Biochemist: The target is a Dabb family protein from Sphingomonadaceae: MFVHIFAFKWKDAATAAHVDAAVRAVVAFRGVVDGLSDVFIGSNVSDNAPEYTTTAAMMFASRQAYDAYVVHPAHVALLDWLVPLIDPIELDFEAVIQDA

The starting binder is a nanobody, numbered sequentially along its chain: QVQLQESGGGLVQAGGSLRLSCVASGRISDSYLMVWFRQAPGKERKFVAAIGRSRTYEAESVKGRFTISRDNAKNTVHLQMNSLKPEDTAVYYCHSRKVLSPPEYWGKGTQVTVSS

Predicted starting complex, target first:
Amino acid sequence: MFVHIFAFKWKDAATAAHVDAAVRAVVAFRGVVDGLSDVFIGSNVSDNAPEYTTTAAMMFASRQAYDAYVVHPAHVALLDWLVPLIDPIELDFEAVIQDA
Amino acid sequence: QVQLQESGGGLVQAGGSLRLSCVASGRISDSYLMVWFRQAPGKERKFVAAIGRSRTYEAESVKGRFTISRDNAKNTVHLQMNSLKPEDTAVYYCHSRKVLSPPEYWGKGTQVTVSS
Repeated sequence: MFVHIFAFKWKDAATAAHVDAAVRAVVAFRGVVDGLSDVFIGSNVSDNAPEYTTTAAMMFASRQAYDAYVVHPAHVALLDWLVPLIDPIELDFEAVIQDA
Repeated sequence: QVQLQESGGGLVQAGGSLRLSCVASGRISDSYLMVWFRQAPGKERKFVAAIGRSRTYEAESVKGRFTISRDNAKNTVHLQMNSLKPEDTAVYYCHSRKVLSPPEYWGKGTQVTVSS
């Protein structure tokens, strides 16, 4: 399981419509991107780093599925308009299996 | 600061081939997303092909005709364009980025003109 975590601060040029469009685009990846098993995206309710108002986790079956997502045209189309409007963080990892 | 420079555009007859190159002036990690876009006059910029660390994707309109490849030792991305059609006429732009995070880079574009 490969996990892609990200969060955004939205720059001053961003509108509520941009936020809604980003959320809808990320949710829609579930039906389009092979090997993407789960998508969670929402508003940050933590008092720790509250400036990152949009946060998400995407669960991929493998690192290879994530690599395919990176080049996917739906992802590229989102980045084309999204990236100028955000200050992001990204935290990506292979899931640790807790087992005896 | 990295600059991207496209080359290899020009005028070609329909059915012909061109090879576009995009050379980065500085080192770009092999994990960067590299993208070719194209823009015809009066139209929006369209995705053509992307290459990441280990995967590629070519748009359906060019699949089987265009191939994206990457030479990380030379900081170069190529777009091999075969079986060209007049509909492929556009300015082709090279774009480079980390996924969400800065930095990102754009080339100035190279003109491709396909005559019927």

How does it sit?

Structural biologist: All structures and binding outcomes here are computed predictions, not laboratory measurements. The binder's CDR1, CDR2 and framework residues F37 and F47 cover a helical target surface around V70, V71, P73 and V76. CDR3 reaches the target's strands, hydrogen bonding to E90, while binder R45 forms a salt bridge with target D80.

Biochemist: The first step is L to Y at position 100 in CDR3. The leucine contacts target F6, F8, L79, P88 and E90. Is the predicted binding stronger or weaker?

Structural biologist: Much weaker, with no reliable placement on the target. Tyrosine may be too bulky for this largely hydrophobic pocket.

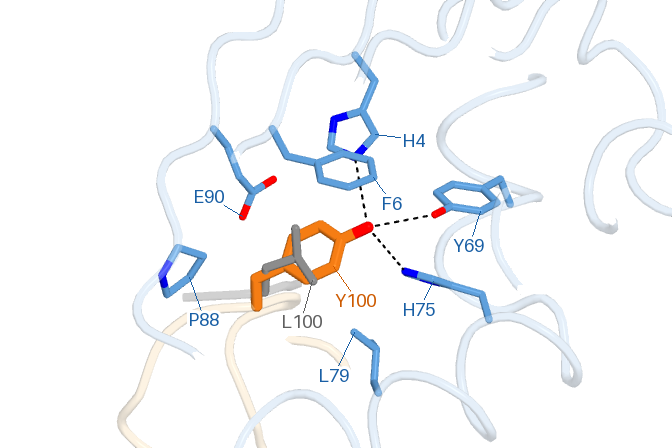
L to Y at binder position 100 near target F6, L79 and P88, with the old side chain gray, the new one orange and target residues blue. The close-ups each come from a single predicted structure, whose polar contacts are dashed; some don't hold up in repeat predictions, and the text doesn't count them.

Biochemist: Should L to N at position 100, in that same pocket, bind worse than the best design so far?

Structural biologist: Yes, far worse in the prediction, and the pose is uncertain. Asparagine is near leucine's size, so burying its polar amide is the likely problem.

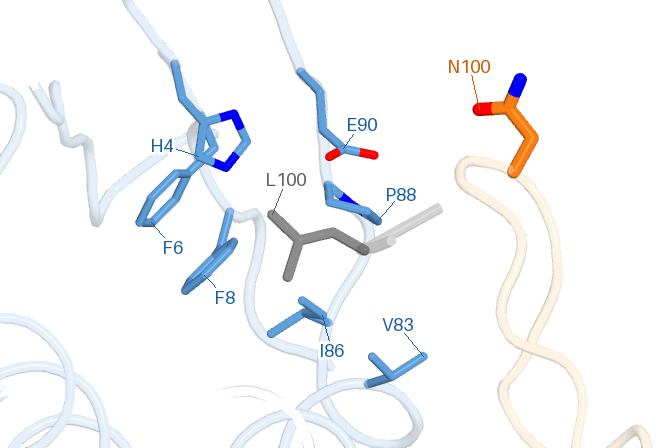
L to N at position 100, overlaid on the earlier pose near target F6, F8 and P88.

Biochemist: In CDR1, L33 rests against target V70 and V71. Would L to M at position 33 give me a better binder?

Structural biologist: No, a far worse one is predicted, without a dependable pose. Methionine is also hydrophobic, which suggests leucine's branched shape matters.

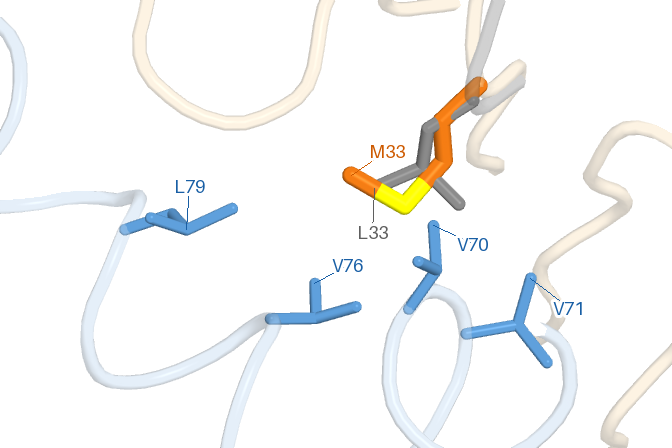
L to M at position 33, near target V70 and V71.

Biochemist: In CDR2, R55 lies against target D67 and A68. Should R to A at position 55 be avoided?

Structural biologist: No, it boosts predicted binding, and we carry it forward. Alanine still touches D67. The arginine had no salt bridge there, so confining its long side chain may have cost more than it returned.

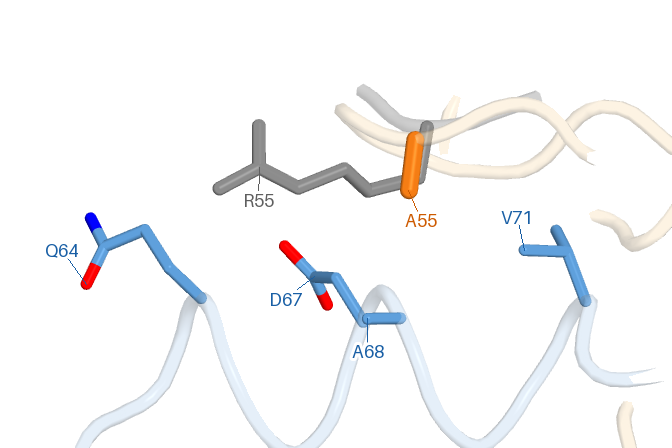
R to A at position 55, near target D67 and A68.

Biochemist: Next come G to S at position 52 and T to Y at position 56, CDR2 residues that both graze target V71. Better, worse or the same?

Structural biologist: Far worse, the prediction says, and the binder finds no convincing position. Either replacement could be responsible.

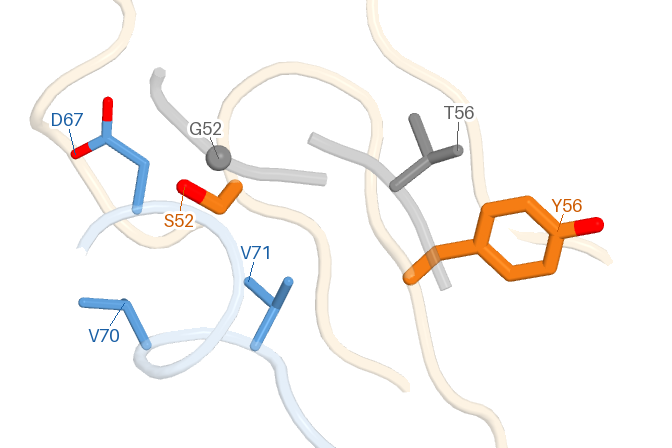
G to S at position 52 and T to Y at position 56, near target D67, V70 and V71.

Biochemist: A50 in CDR2 sits against target V71. Does A to L at position 50 make a stronger or weaker binder?

Structural biologist: A much weaker one is expected, with no trustworthy pose. There is probably no room for leucine.

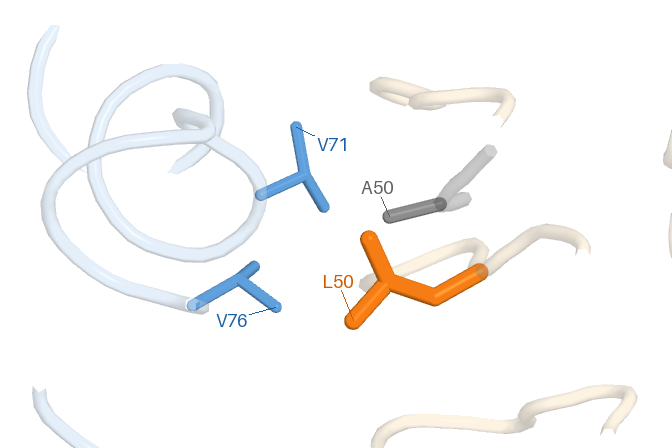
A to L at position 50, near target V71 and V76.

Biochemist: Binder V35 contacts target V76. Should V to F at position 35 bind worse than the best design so far?

Structural biologist: Yes, it is predicted to. Phenylalanine still meets V76, but binder L33, F47 and Y57 lose contact with target V71, P73 and H72, respectively. The ring may wedge the surfaces apart.

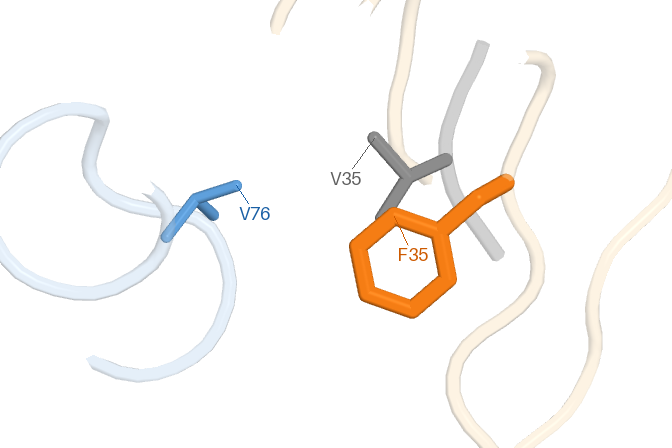
V to F at position 35, beside target V76.

Biochemist: Take Y to W at position 57 with L to E at position 100. The CDR2 tyrosine covers target V71, H72 and P73, and the leucine meets F6, F8, P88 and E90. Would that give me a better binder?

Structural biologist: No, predicted binding is far worse and the pose unresolved. Glutamate in a greasy pocket beside acidic E90 is a plausible cause, though tryptophan may contribute.

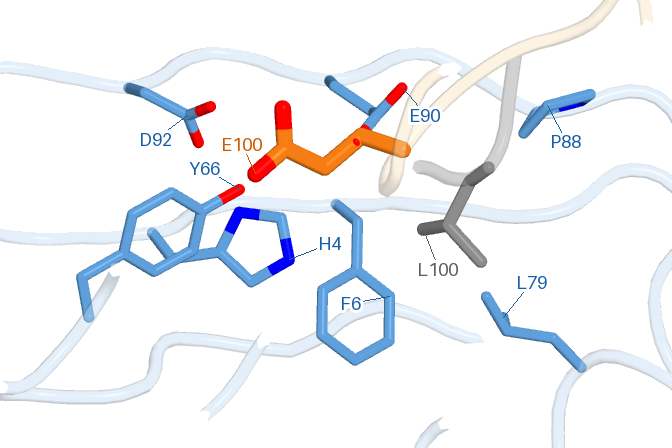
L to E at position 100, overlaid on the earlier pose near target F6, P88 and E90.

Biochemist: Should L to W at position 33, against target V70 and V71, be avoided?

Structural biologist: Yes, modelled binding drops sharply, and no clear pose emerges. Taken with methionine, this suggests a snug site where hydrophobicity alone is insufficient.

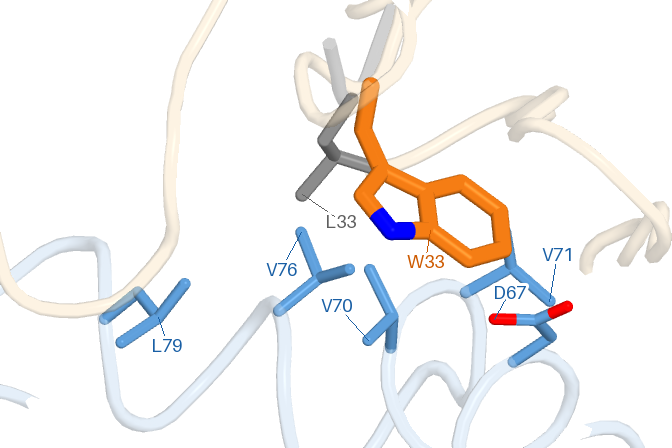
L to W at position 33, overlaid on the earlier pose near target V70 and V71.

Biochemist: Now M to T at position 34 with V to P at position 99. The methionine has no consistent target contact, and the valine touches target V70. Better, worse or the same?

Structural biologist: Better by prediction, so the pair joins the best design so far. T34 makes no lasting contact either, while P99 brushes target V70, H75, L79 and V83. Proline might stiffen CDR3 usefully, but neither replacement can be credited alone.

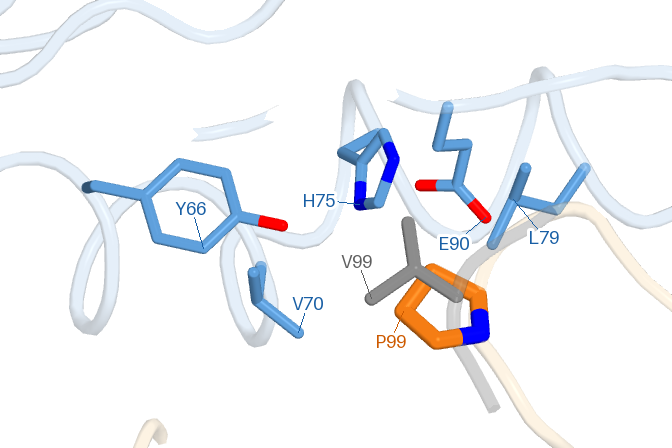
V to P at position 99, near target V70, H75 and L79.

Biochemist: R53 in CDR2 touches target D67 and the like-charged R63. Does R to N at position 53 strengthen or weaken binding?

Structural biologist: Neither; the prediction is comparable, so arginine stays. Asparagine only skims R63. Relief from repulsion may offset losing the D67 contact.

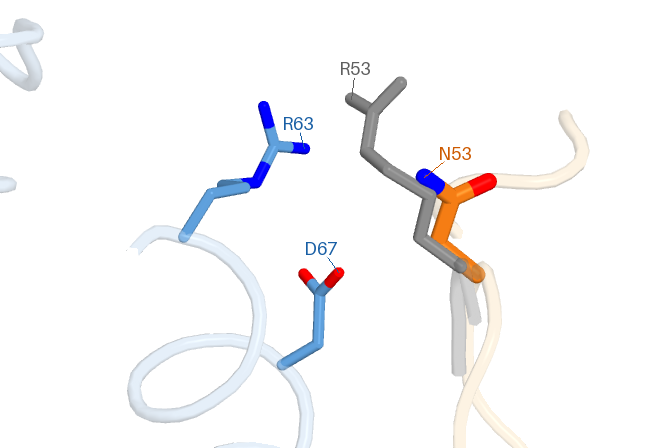
R to N at position 53, near target R63 and D67.

Biochemist: Should A to V at position 50, against target V71, bind worse than the best design so far?

Structural biologist: Yes, far worse in the model. Valine keeps the V71 contact, but binder L33 loses it, and V35 and F37 come off target V76. Even modest extra bulk seems to disturb the neighboring packing.

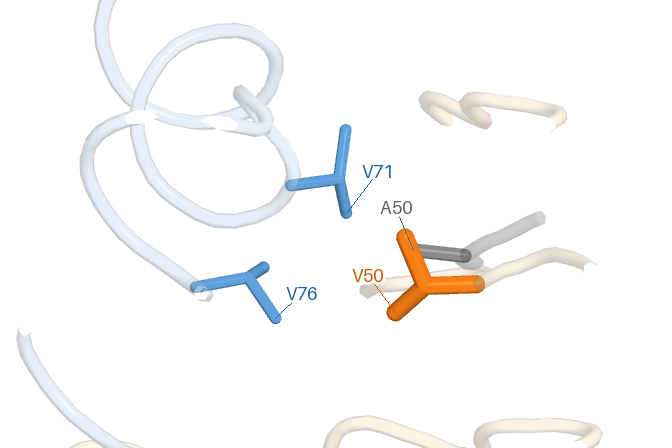
A to V at position 50, near target V71 and V76.

Biochemist: Binder S54 hydrogen bonds to target D67. Would S to E at position 54 give me a better binder?

Structural biologist: No, an equivalent one is predicted, and serine stays. Glutamate lies against D67 without the hydrogen bond, so that bond appears dispensable.

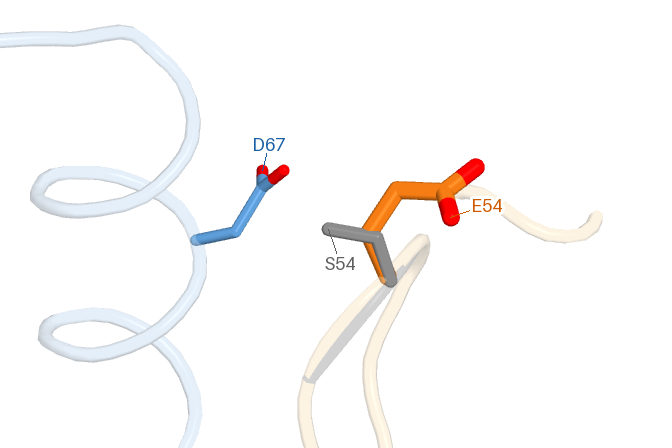
S to E at position 54, beside target D67.

Biochemist: Consider R to K at position 53, by target R63 and D67, with Y to F at position 57, over V71, H72 and P73. Should the pair be avoided?

Structural biologist: Not necessarily; it is neutral in the prediction, though not kept. Lysine just grazes R63, and phenylalanine retains the tyrosine's contacts, suggesting the hydroxyl adds little.

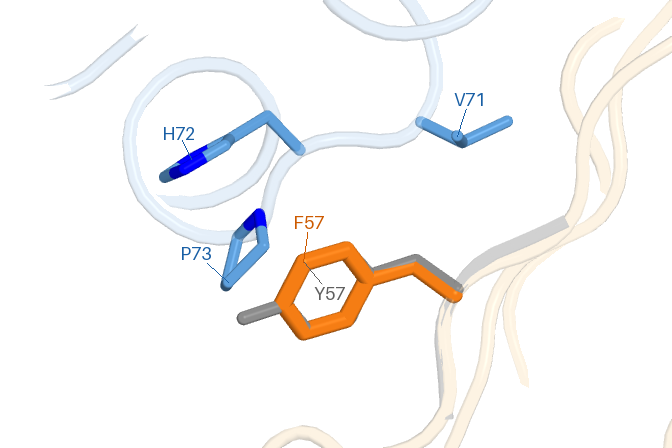
Y to F at position 57, near target V71, H72 and P73.

Biochemist: What about G to Y at position 52, where glycine only brushes target V71? Better, worse or the same?

Structural biologist: Predicted binding is better, and we keep it. Tyrosine nestles against target Y66, D67 and V70, and binder A55 now reaches V71, although S54 loses its hydrogen bond. The ring probably covers vacant helix surface, which the earlier serine would be too short to do.

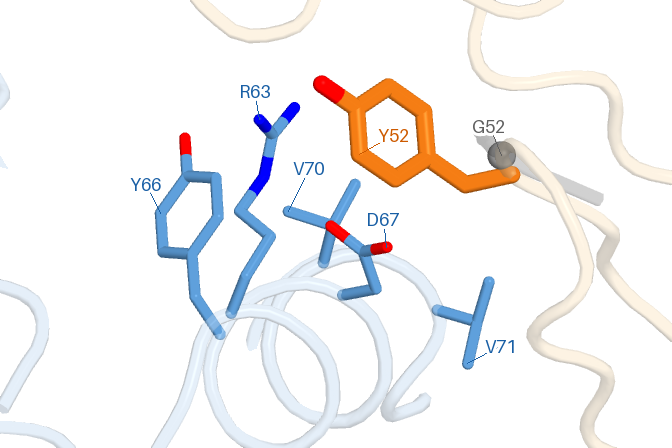
G to Y at position 52, near target Y66, D67 and V70.

Biochemist: L100 now contacts target F6, P88 and E90. Is L to I at position 100 stronger or weaker?

Structural biologist: Neither, as modelled, so leucine remains. Isoleucine keeps the same partners, consistent with a pocket suited to a medium-sized aliphatic side chain.

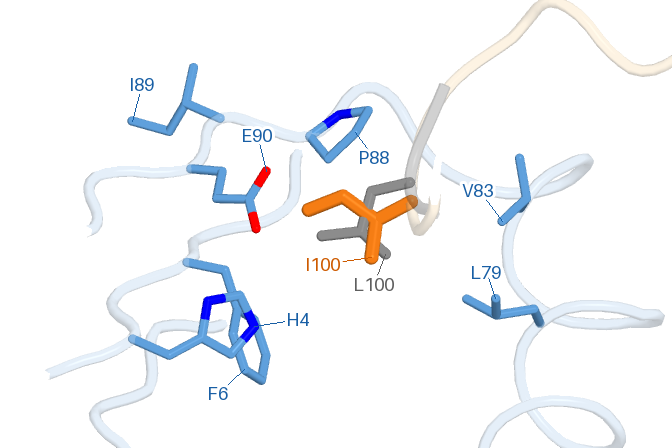
L to I at position 100, near target F6, P88 and E90.

Biochemist: Binder T56 lightly touches target V71. Should T to I at position 56 bind worse than the best design so far?

Structural biologist: No, about the same is expected, and threonine stays. Isoleucine's contact is just as faint, so extra hydrophobicity probably has little to work with.

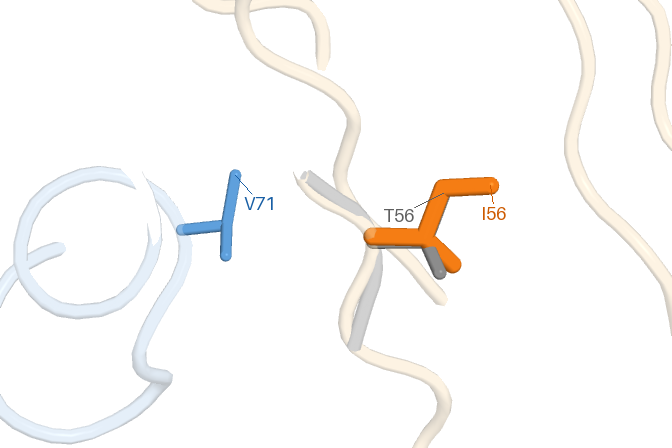
T to I at position 56, beside target V71.

Biochemist: Would V to A at position 35 with R to G at position 97 give me a better binder? The valine meets target V76, and the CDR3 arginine lies along L79 and V83.

Structural biologist: No, a far worse one is predicted. Neither new residue holds a target contact, although binder P102 picks up V83. Lost packing is the likely cause, but the two effects cannot be separated.

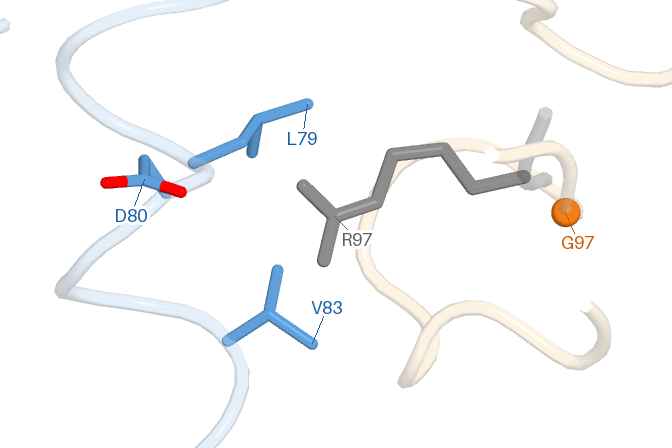
R to G at position 97, near target L79, D80 and V83.

Biochemist: Which design is best overall?

Structural biologist: The one with T34, Y52, A55 and P99, which has a confidently modelled interface and far better predicted binding than the start: QVQLQESGGGLVQAGGSLRLSCVASGRISDSYLTVWFRQAPGKERKFVAAIYRSATYEAESVKGRFTISRDNAKNTVHLQMNSLKPEDTAVYYCHSRKPLSPPEYWGKGTQVTVSS

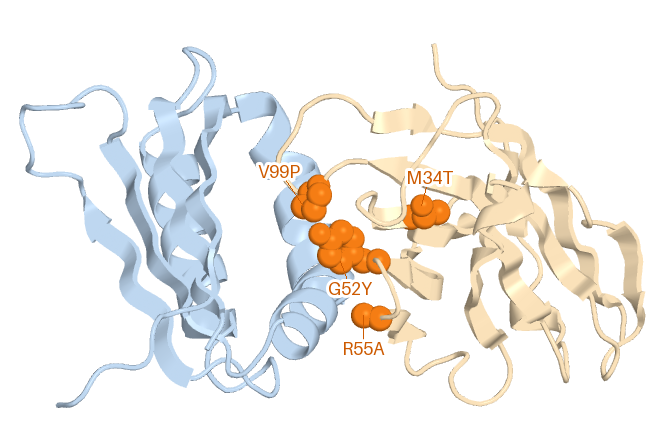
The final complex, with the target pale blue, the binder pale orange and side chains that differ from the start as orange spheres.

Biochemist: So what does this target want from a binder?

Structural biologist: The predictions favor closely fitted hydrophobic packing. On the binder, that means leucine at 33 and a small alanine at 50 against target V70 and V71, with V35, F37 and F47 around target V76. They favor tyrosine at 52 against target Y66, D67 and V70, tyrosine or phenylalanine at 57 over V71 to P73, and leucine or isoleucine at 100 against F6, P88 and E90. Alanine is preferred to arginine at 55, and T34 and P99 are supported as a pair. Binder positions 53 and 54 look tolerant, and 56 accepts isoleucine.

They disfavor extra bulk at 35 or 50, methionine or tryptophan at 33, and polar or bulky side chains at 100. They also disfavor the S52 and Y56 combination, and trimming V35 and R97 together, which gives up packing on target V76, L79 and V83.